# Tuning a minibinder against a bacterial universal stress protein

The target is a universal stress protein, from a family that helps bacteria endure harsh conditions.

Target sequence: MTLQYKRILVAIDGSKEADWAFKKSLEIAKRNEAALNLIYVVDTRSYSAMTKSVPDPEDRIFDHGKELLNNYKKDALASGISSVHVYAVPGSPEKVISRDYAKRLDIDLIVCGAQGLNAVEQYILGSVSQHIVSSSPCDVLVVRREQKTEE

The starting design is a 71-residue minibinder: SAEEVLRALLERMDGPMSFEQKVRLILEAARSASPEERRIYEDFFDVILIGKGGEITAEHLARALDIILSR

In silico complex, binder last:
């Protein structure tokens, strides 16, 4: 095995695609003895139109994101990953992940989901993943489907 | 084996070839594969490794294969 990655950043958004990305990142982190960094970005552009009519919707979203990250952190530690960090941050996902945290944490691999597209669109990235890829300072692994190797 | 076939195909991807063209070449090889080997091809298509600046090179494809094979 050629050791390739030491610091991995995983984009978490609660989707099944992000869950698949997390599971793949566990395999990679174990084999590379890499630090695993999990980030949940609250996209303030998506929520601004909704905030007028609901009390503290941003706080609820942050709380759910923190809970989701904590659950993933527990899973990663249970799998034997020794260095796991979590980040819940407001902002635009592509700026926060690829332009800020990837550089700040000296990330050498970003892992993200491709969002659930049909079979014809397997080779087409979602808008967030495409922006991450185009602005990333490092390699990006896009996970498109659940890996069946767990069986 | 599917690994040997994939690595041979990646070596033949010398010169300019779009991601779609690379995928089609590998899909053609997968159609004649045994059921066990077909799983390796399916796993290979379930991840995409992309380099800095959005480039997908033959080296990135080979590294993706190593990731799938847990190497």

The site includes the target's strand from V140 to V143, helix residues such as I28, R31 and V133, and loop residues such as Y123 and P137. All structures and effects on binding described here are computed, with none measured in the laboratory.

## Trial 1: L49Q

Q: Binder L49 sits in the binder's strand. What happens with L49Q?

A: The design ranks worse. Leucine rests against target L141, whereas the glutamine variant cannot be placed reliably on the target. A polar amide is probably a poor partner for that hydrophobic side chain.

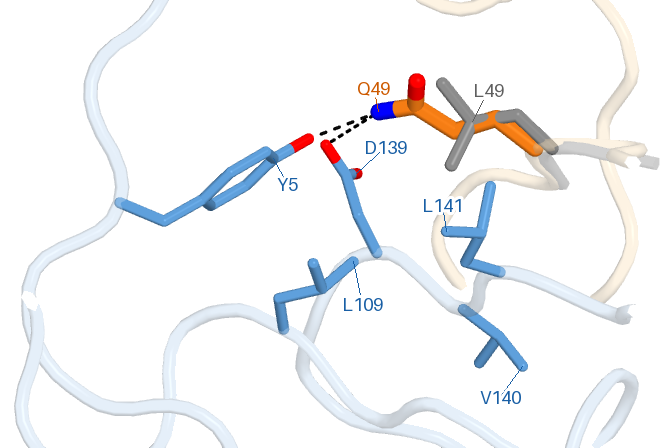
L49Q near target Y5, L109 and L141, with the old side chain gray, the new one orange and target residues blue. Each close-up shows one of several predicted models, with close polar atoms joined by dashes; a bond that most other predictions lack is treated as absent in the text.

## Trial 2: L49Y

Q: How does L49Y, an aromatic ring at the same position, compare?

A: Predicted affinity decreases, and the binding arrangement is again uncertain. Tyrosine offers nonpolar surface, but its rigid ring and hydroxyl may not fit where leucine meets target L141.

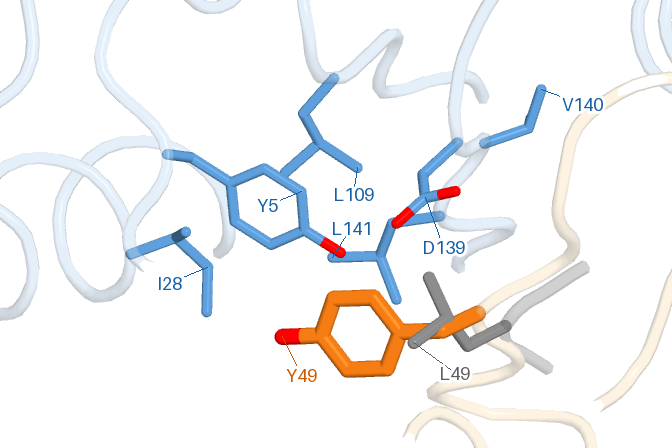
L49Y with target Y5, I28, L109 and L141.

## Trial 3: I50W

Q: One step along the binder's strand, what does I50W do?

A: It ranks lower. Isoleucine lies against target V133 while its backbone hydrogen-bonds to that of target V140. Tryptophan yields no dependable model of the complex, perhaps because its bulk disturbs this strand pairing.

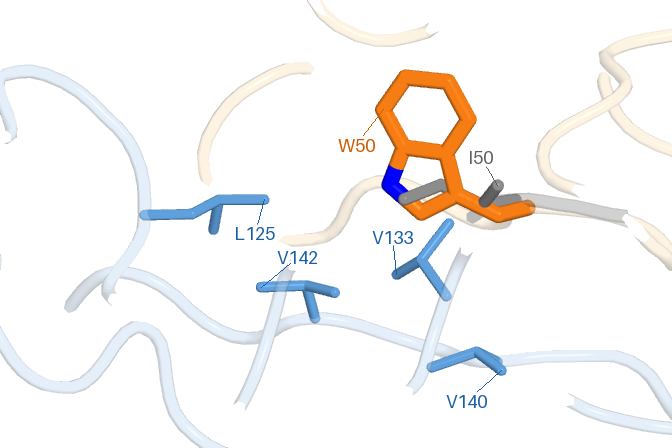
I50W with target L125, V133, V140 and V142.

## Trial 4: F19Y

Q: F19Y adds a hydroxyl to a ring in the binder's second helix. What follows?

A: Predicted affinity increases greatly, and Y19 is carried forward. Phenylalanine only leans on target Y123. Tyrosine keeps that contact, reaches target L125 and hydrogen-bonds to the backbone of Y123, so the hydroxyl plausibly anchors the ring to this loop. Elsewhere, binder F45 meets target Y123 and binder R63 meets target L3, while binder V47 leaves target V143.

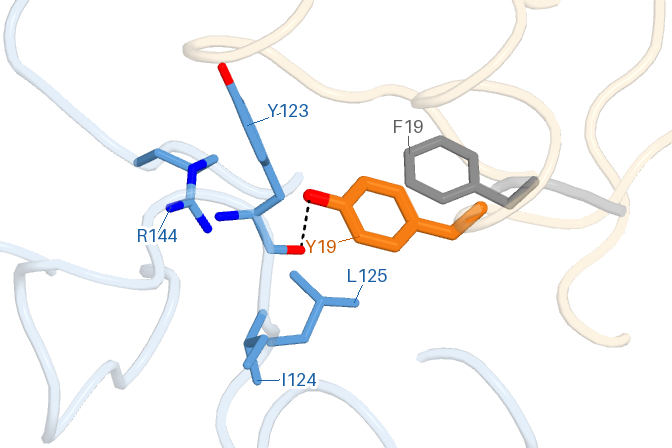
F19Y with target Y123, I124 and L125, the old binder laid onto the new pose.

## Trial 5: I67L

Q: I67L swaps one isomer for another in the binder's fourth helix. Does it matter?

A: The variant ranks far worse than the best design so far. Isoleucine contacts target K24 and I28; leucine keeps I28 but trades K24 for L3. Binder V47 regains target V143, while binder Y19 loses its packing against target Y123. Moving the side chain's branch point may alter how the helix sits.

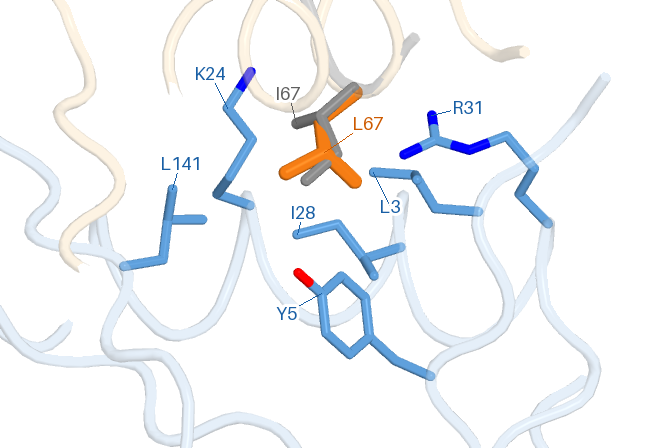
I67L with target L3, K24, I28 and L141.

## Trial 6: R71M

Q: What comes of R71M, at the binder's last residue?

A: Predicted affinity decreases sharply. Arginine only grazes target E27, and methionine settles against both K24 and E27. However, binder V23 and F45 lose target Y123, and binder R63 loses target L3. The local gain may come at the expense of the wider fit, and removing a positive charge near E27 could also contribute.

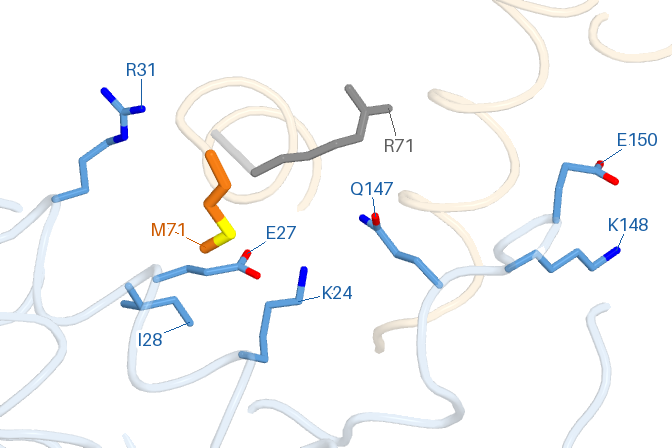
R71M with target K24, E27, I28 and R31.

## Trial 7: K52E

Q: K52E reverses a charge in the loop after the binder's strand. What is the effect?

A: The ranking is essentially unchanged, and K52 stays. Both side chains lie against target P137, suggesting that the sign of the charge matters little here.

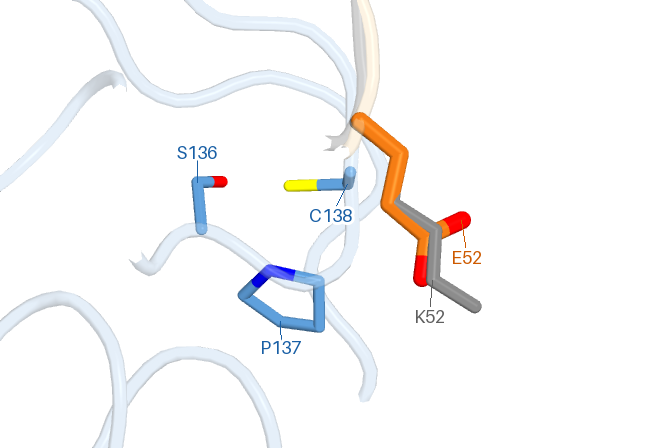
K52E with target S136, P137 and C138.

## Trial 8: Y19R

Q: Back in the binder's second helix, how does Y19R fare?

A: It ranks far lower. Tyrosine's hydrogen bond to the backbone of target Y123 disappears, and arginine merely brushes Y123 and L125. Arginine can donate hydrogen bonds too, but its flexible chain apparently cannot replace the ring's broad contact.

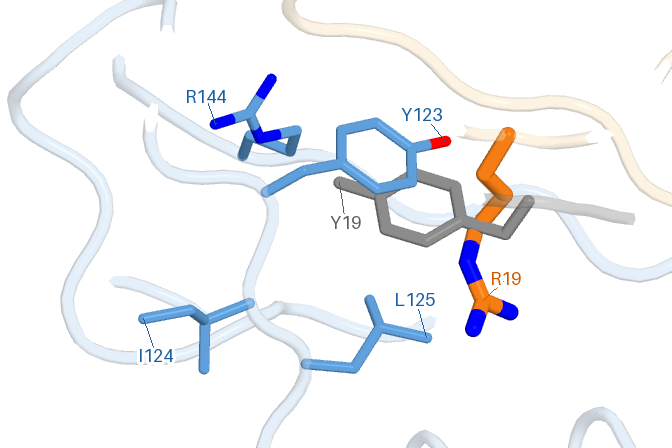
Y19R with target Y123, I124 and L125.

## Trial 9: L49T

Q: Threonine is common in strands. What does L49T bring?

A: A large decrease in predicted affinity, with no trustworthy placement of the binder. Threonine is shorter and more polar than leucine, so it probably covers target L141 poorly.

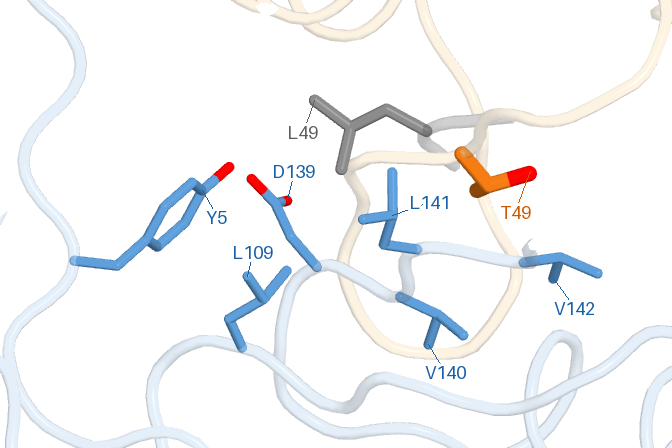
L49T with target Y5, L109 and L141, the variant laid onto the earlier design's pose.

## Trial 10: F45L

Q: Binder F45 lies in the third helix, just before the strand. What about F45L?

A: This substitution ranks better and joins Y19 in the best design so far. Leucine keeps the contact with target Y123, and its backbone forms a hydrogen bond to target R144, one that F45 also makes in the starting design. Binder R63 loses target L3. The smaller side chain may let the backbone settle while still supplying a hydrophobic partner for Y123.

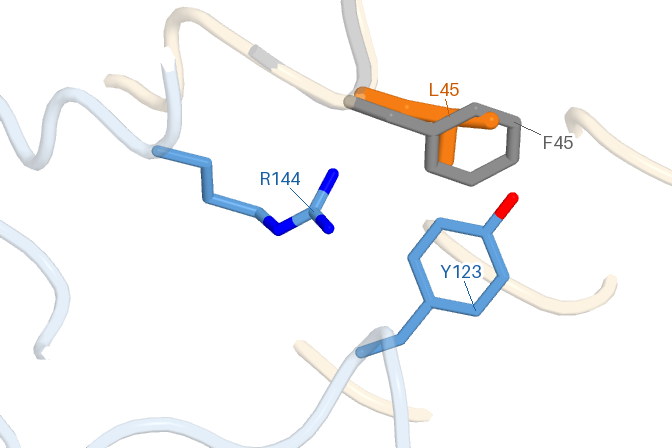
F45L with target Y123 and R144.

## Trial 11: I68L

Q: How does the design respond to I68L in the binder's fourth helix?

A: Predicted affinity decreases. The backbone of I68 hydrogen-bonds to target Q147, whereas L68 has no lasting contact with the target. Both residues have the same backbone groups, so the effect is presumably indirect, through the position of the helix end.

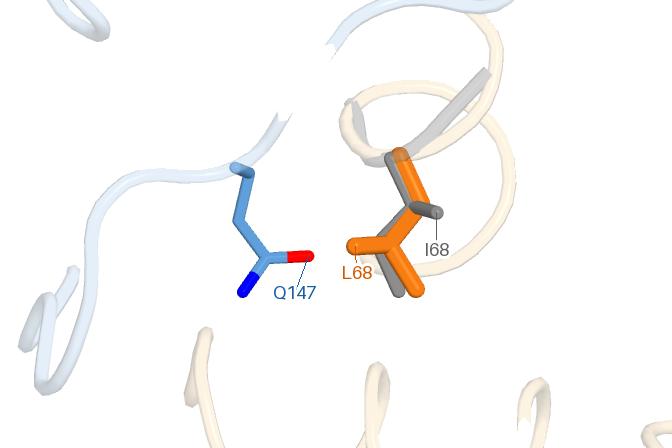
I68L with target Q147.

## Trial 12: I67V

Q: I67V shortens the neighbouring binder side chain. Where does it rank?

A: About level, so I67 is retained. In the best design so far, isoleucine touches target L3, K24, I28 and L141; valine keeps I28 and L141. Binder V47 gains target V143, and binder G54 forms a backbone hydrogen bond with target V133. Meanwhile, binder Y19 loses its packing against target Y123, and binder I68 its bond to target Q147.

The Y19 contact also goes with I67L, so its loss alone seems unlikely to explain that result. Valine shares isoleucine's branching next to the backbone, which may be what this position prefers.

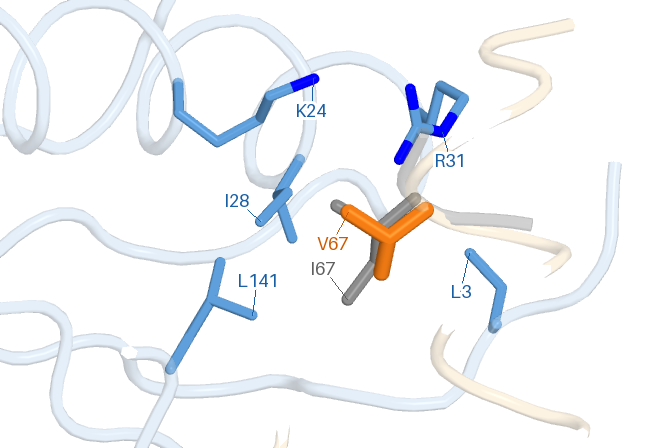
I67V with target L3, K24, I28 and L141.

## Trial 13: L49A

Q: What if L49A trims this binder strand residue to a methyl group?

A: The design ranks far worse, and its position on the target is unresolved. Alanine is nonpolar but probably too short to cover target L141. Together with the glutamine, tyrosine and threonine results, this suggests that both size and hydrophobic character matter.

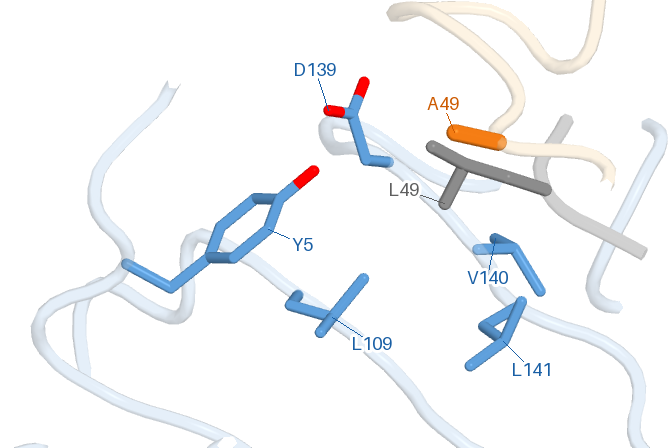
L49A with target Y5, L109 and L141.

## Trial 14: S70W

Q: S70W puts a large ring in the binder's tail. What changes?

A: Predicted affinity holds roughly steady, and the substitution is not kept. Serine touches target R31, and tryptophan adds I28. However, binder D46 loses its backbone bond with target R144, and binder V47 loses target L141 and Q147. The gains and losses may cancel.

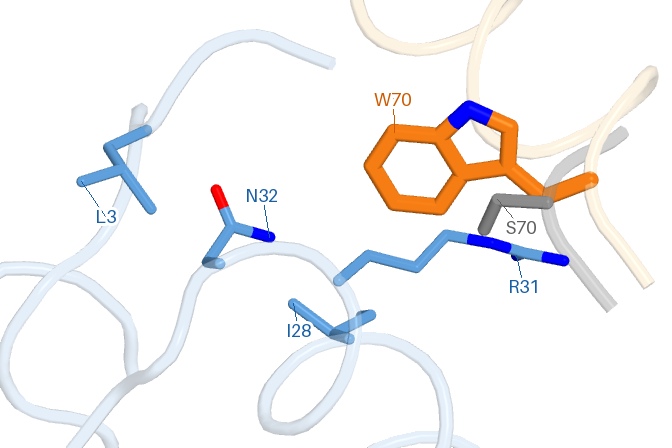
S70W with target I28 and R31.

## Trial 15: S70D

Q: And S70D, a negative charge at the same binder position?

A: It ranks higher and becomes the best design so far. Where serine simply touches target R31, aspartate forms a salt bridge with it, along with a hydrogen bond from the binder's backbone. It also contacts target E27, bringing like charges close together. The attraction to R31 appears to outweigh that repulsion.

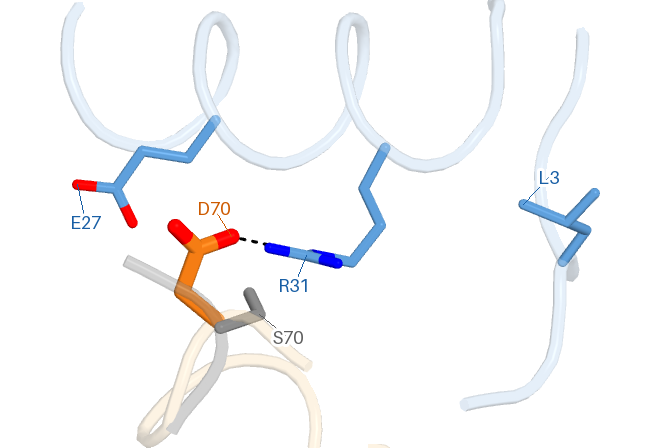
S70D with target E27 and R31.

## Trial 16: I50H

Q: Returning to the binder's strand, what is the result of I50H?

A: Predicted affinity decreases steeply. Isoleucine contacts target V133 and pairs with the backbone of V140, but histidine leaves the complex without a convincing arrangement. As with tryptophan, a flat ring bearing polar nitrogen seems ill suited to this aliphatic spot.

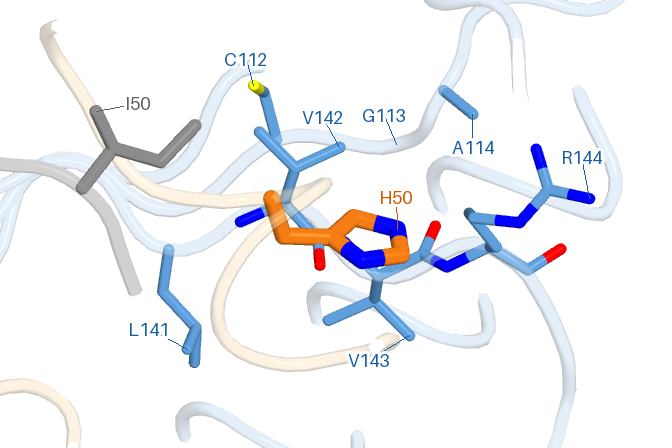
I50H with target L141, V142, V143 and R144, the variant laid onto the earlier design's pose.

## Trial 17: K52M

Q: K52M removes the charge from this binder loop position. How does it do?

A: It ranks far worse. Methionine keeps lysine's contact with target P137, but binder I48 no longer rests against target V142 and R144. Since glutamate is tolerated, the loop may prefer a charged residue of either sign, though the local contacts do not explain so large a drop.

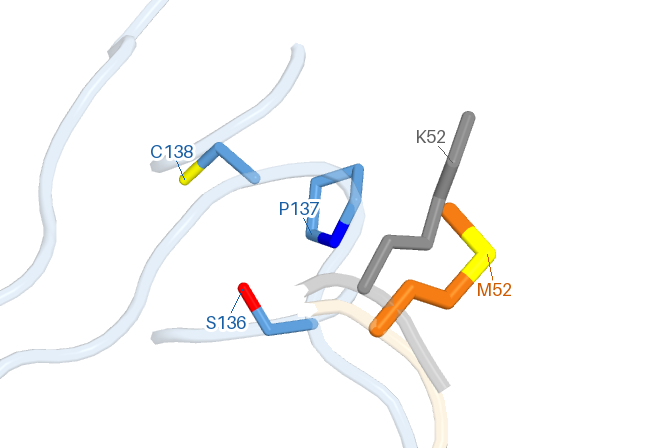
K52M with target S136, P137 and C138.

## What this target wants from a binder

The best design overall carries F19Y, F45L and S70D. It ranks far better than the start, and its interface is predicted with confidence.

Final sequence: SAEEVLRALLERMDGPMSYEQKVRLILEAARSASPEERRIYEDFLDVILIGKGGEITAEHLARALDIILDR

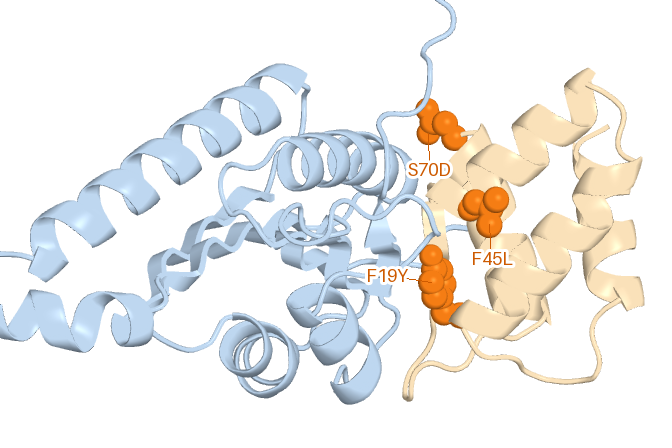
The final complex, with the target pale blue, the binder pale orange and side chains that differ from the start as orange spheres.

The predictions favor an intact backbone pairing of binder D46, I48 and I50 with target R144, V142 and V140. Along this stretch, they favor leucine at binder position 49 against target L141, and isoleucine at 50 against target V133. The polar, aromatic and shorter replacements tried at these positions are ones to avoid.

Around target Y123, they favor tyrosine at binder position 19, supplying both a ring and a hydrogen bond, and leucine at 45. On the other side, they favor isoleucine or valine at 67 against target I28, and aspartate at 70 facing target R31. They also favor keeping I68, R71 and a charged residue at 52, while avoiding arginine at 19, leucine at 67 or 68, and methionine at 52 or 71. Extra nonpolar contact is a poor guide when the rest of the modelled interface loosens.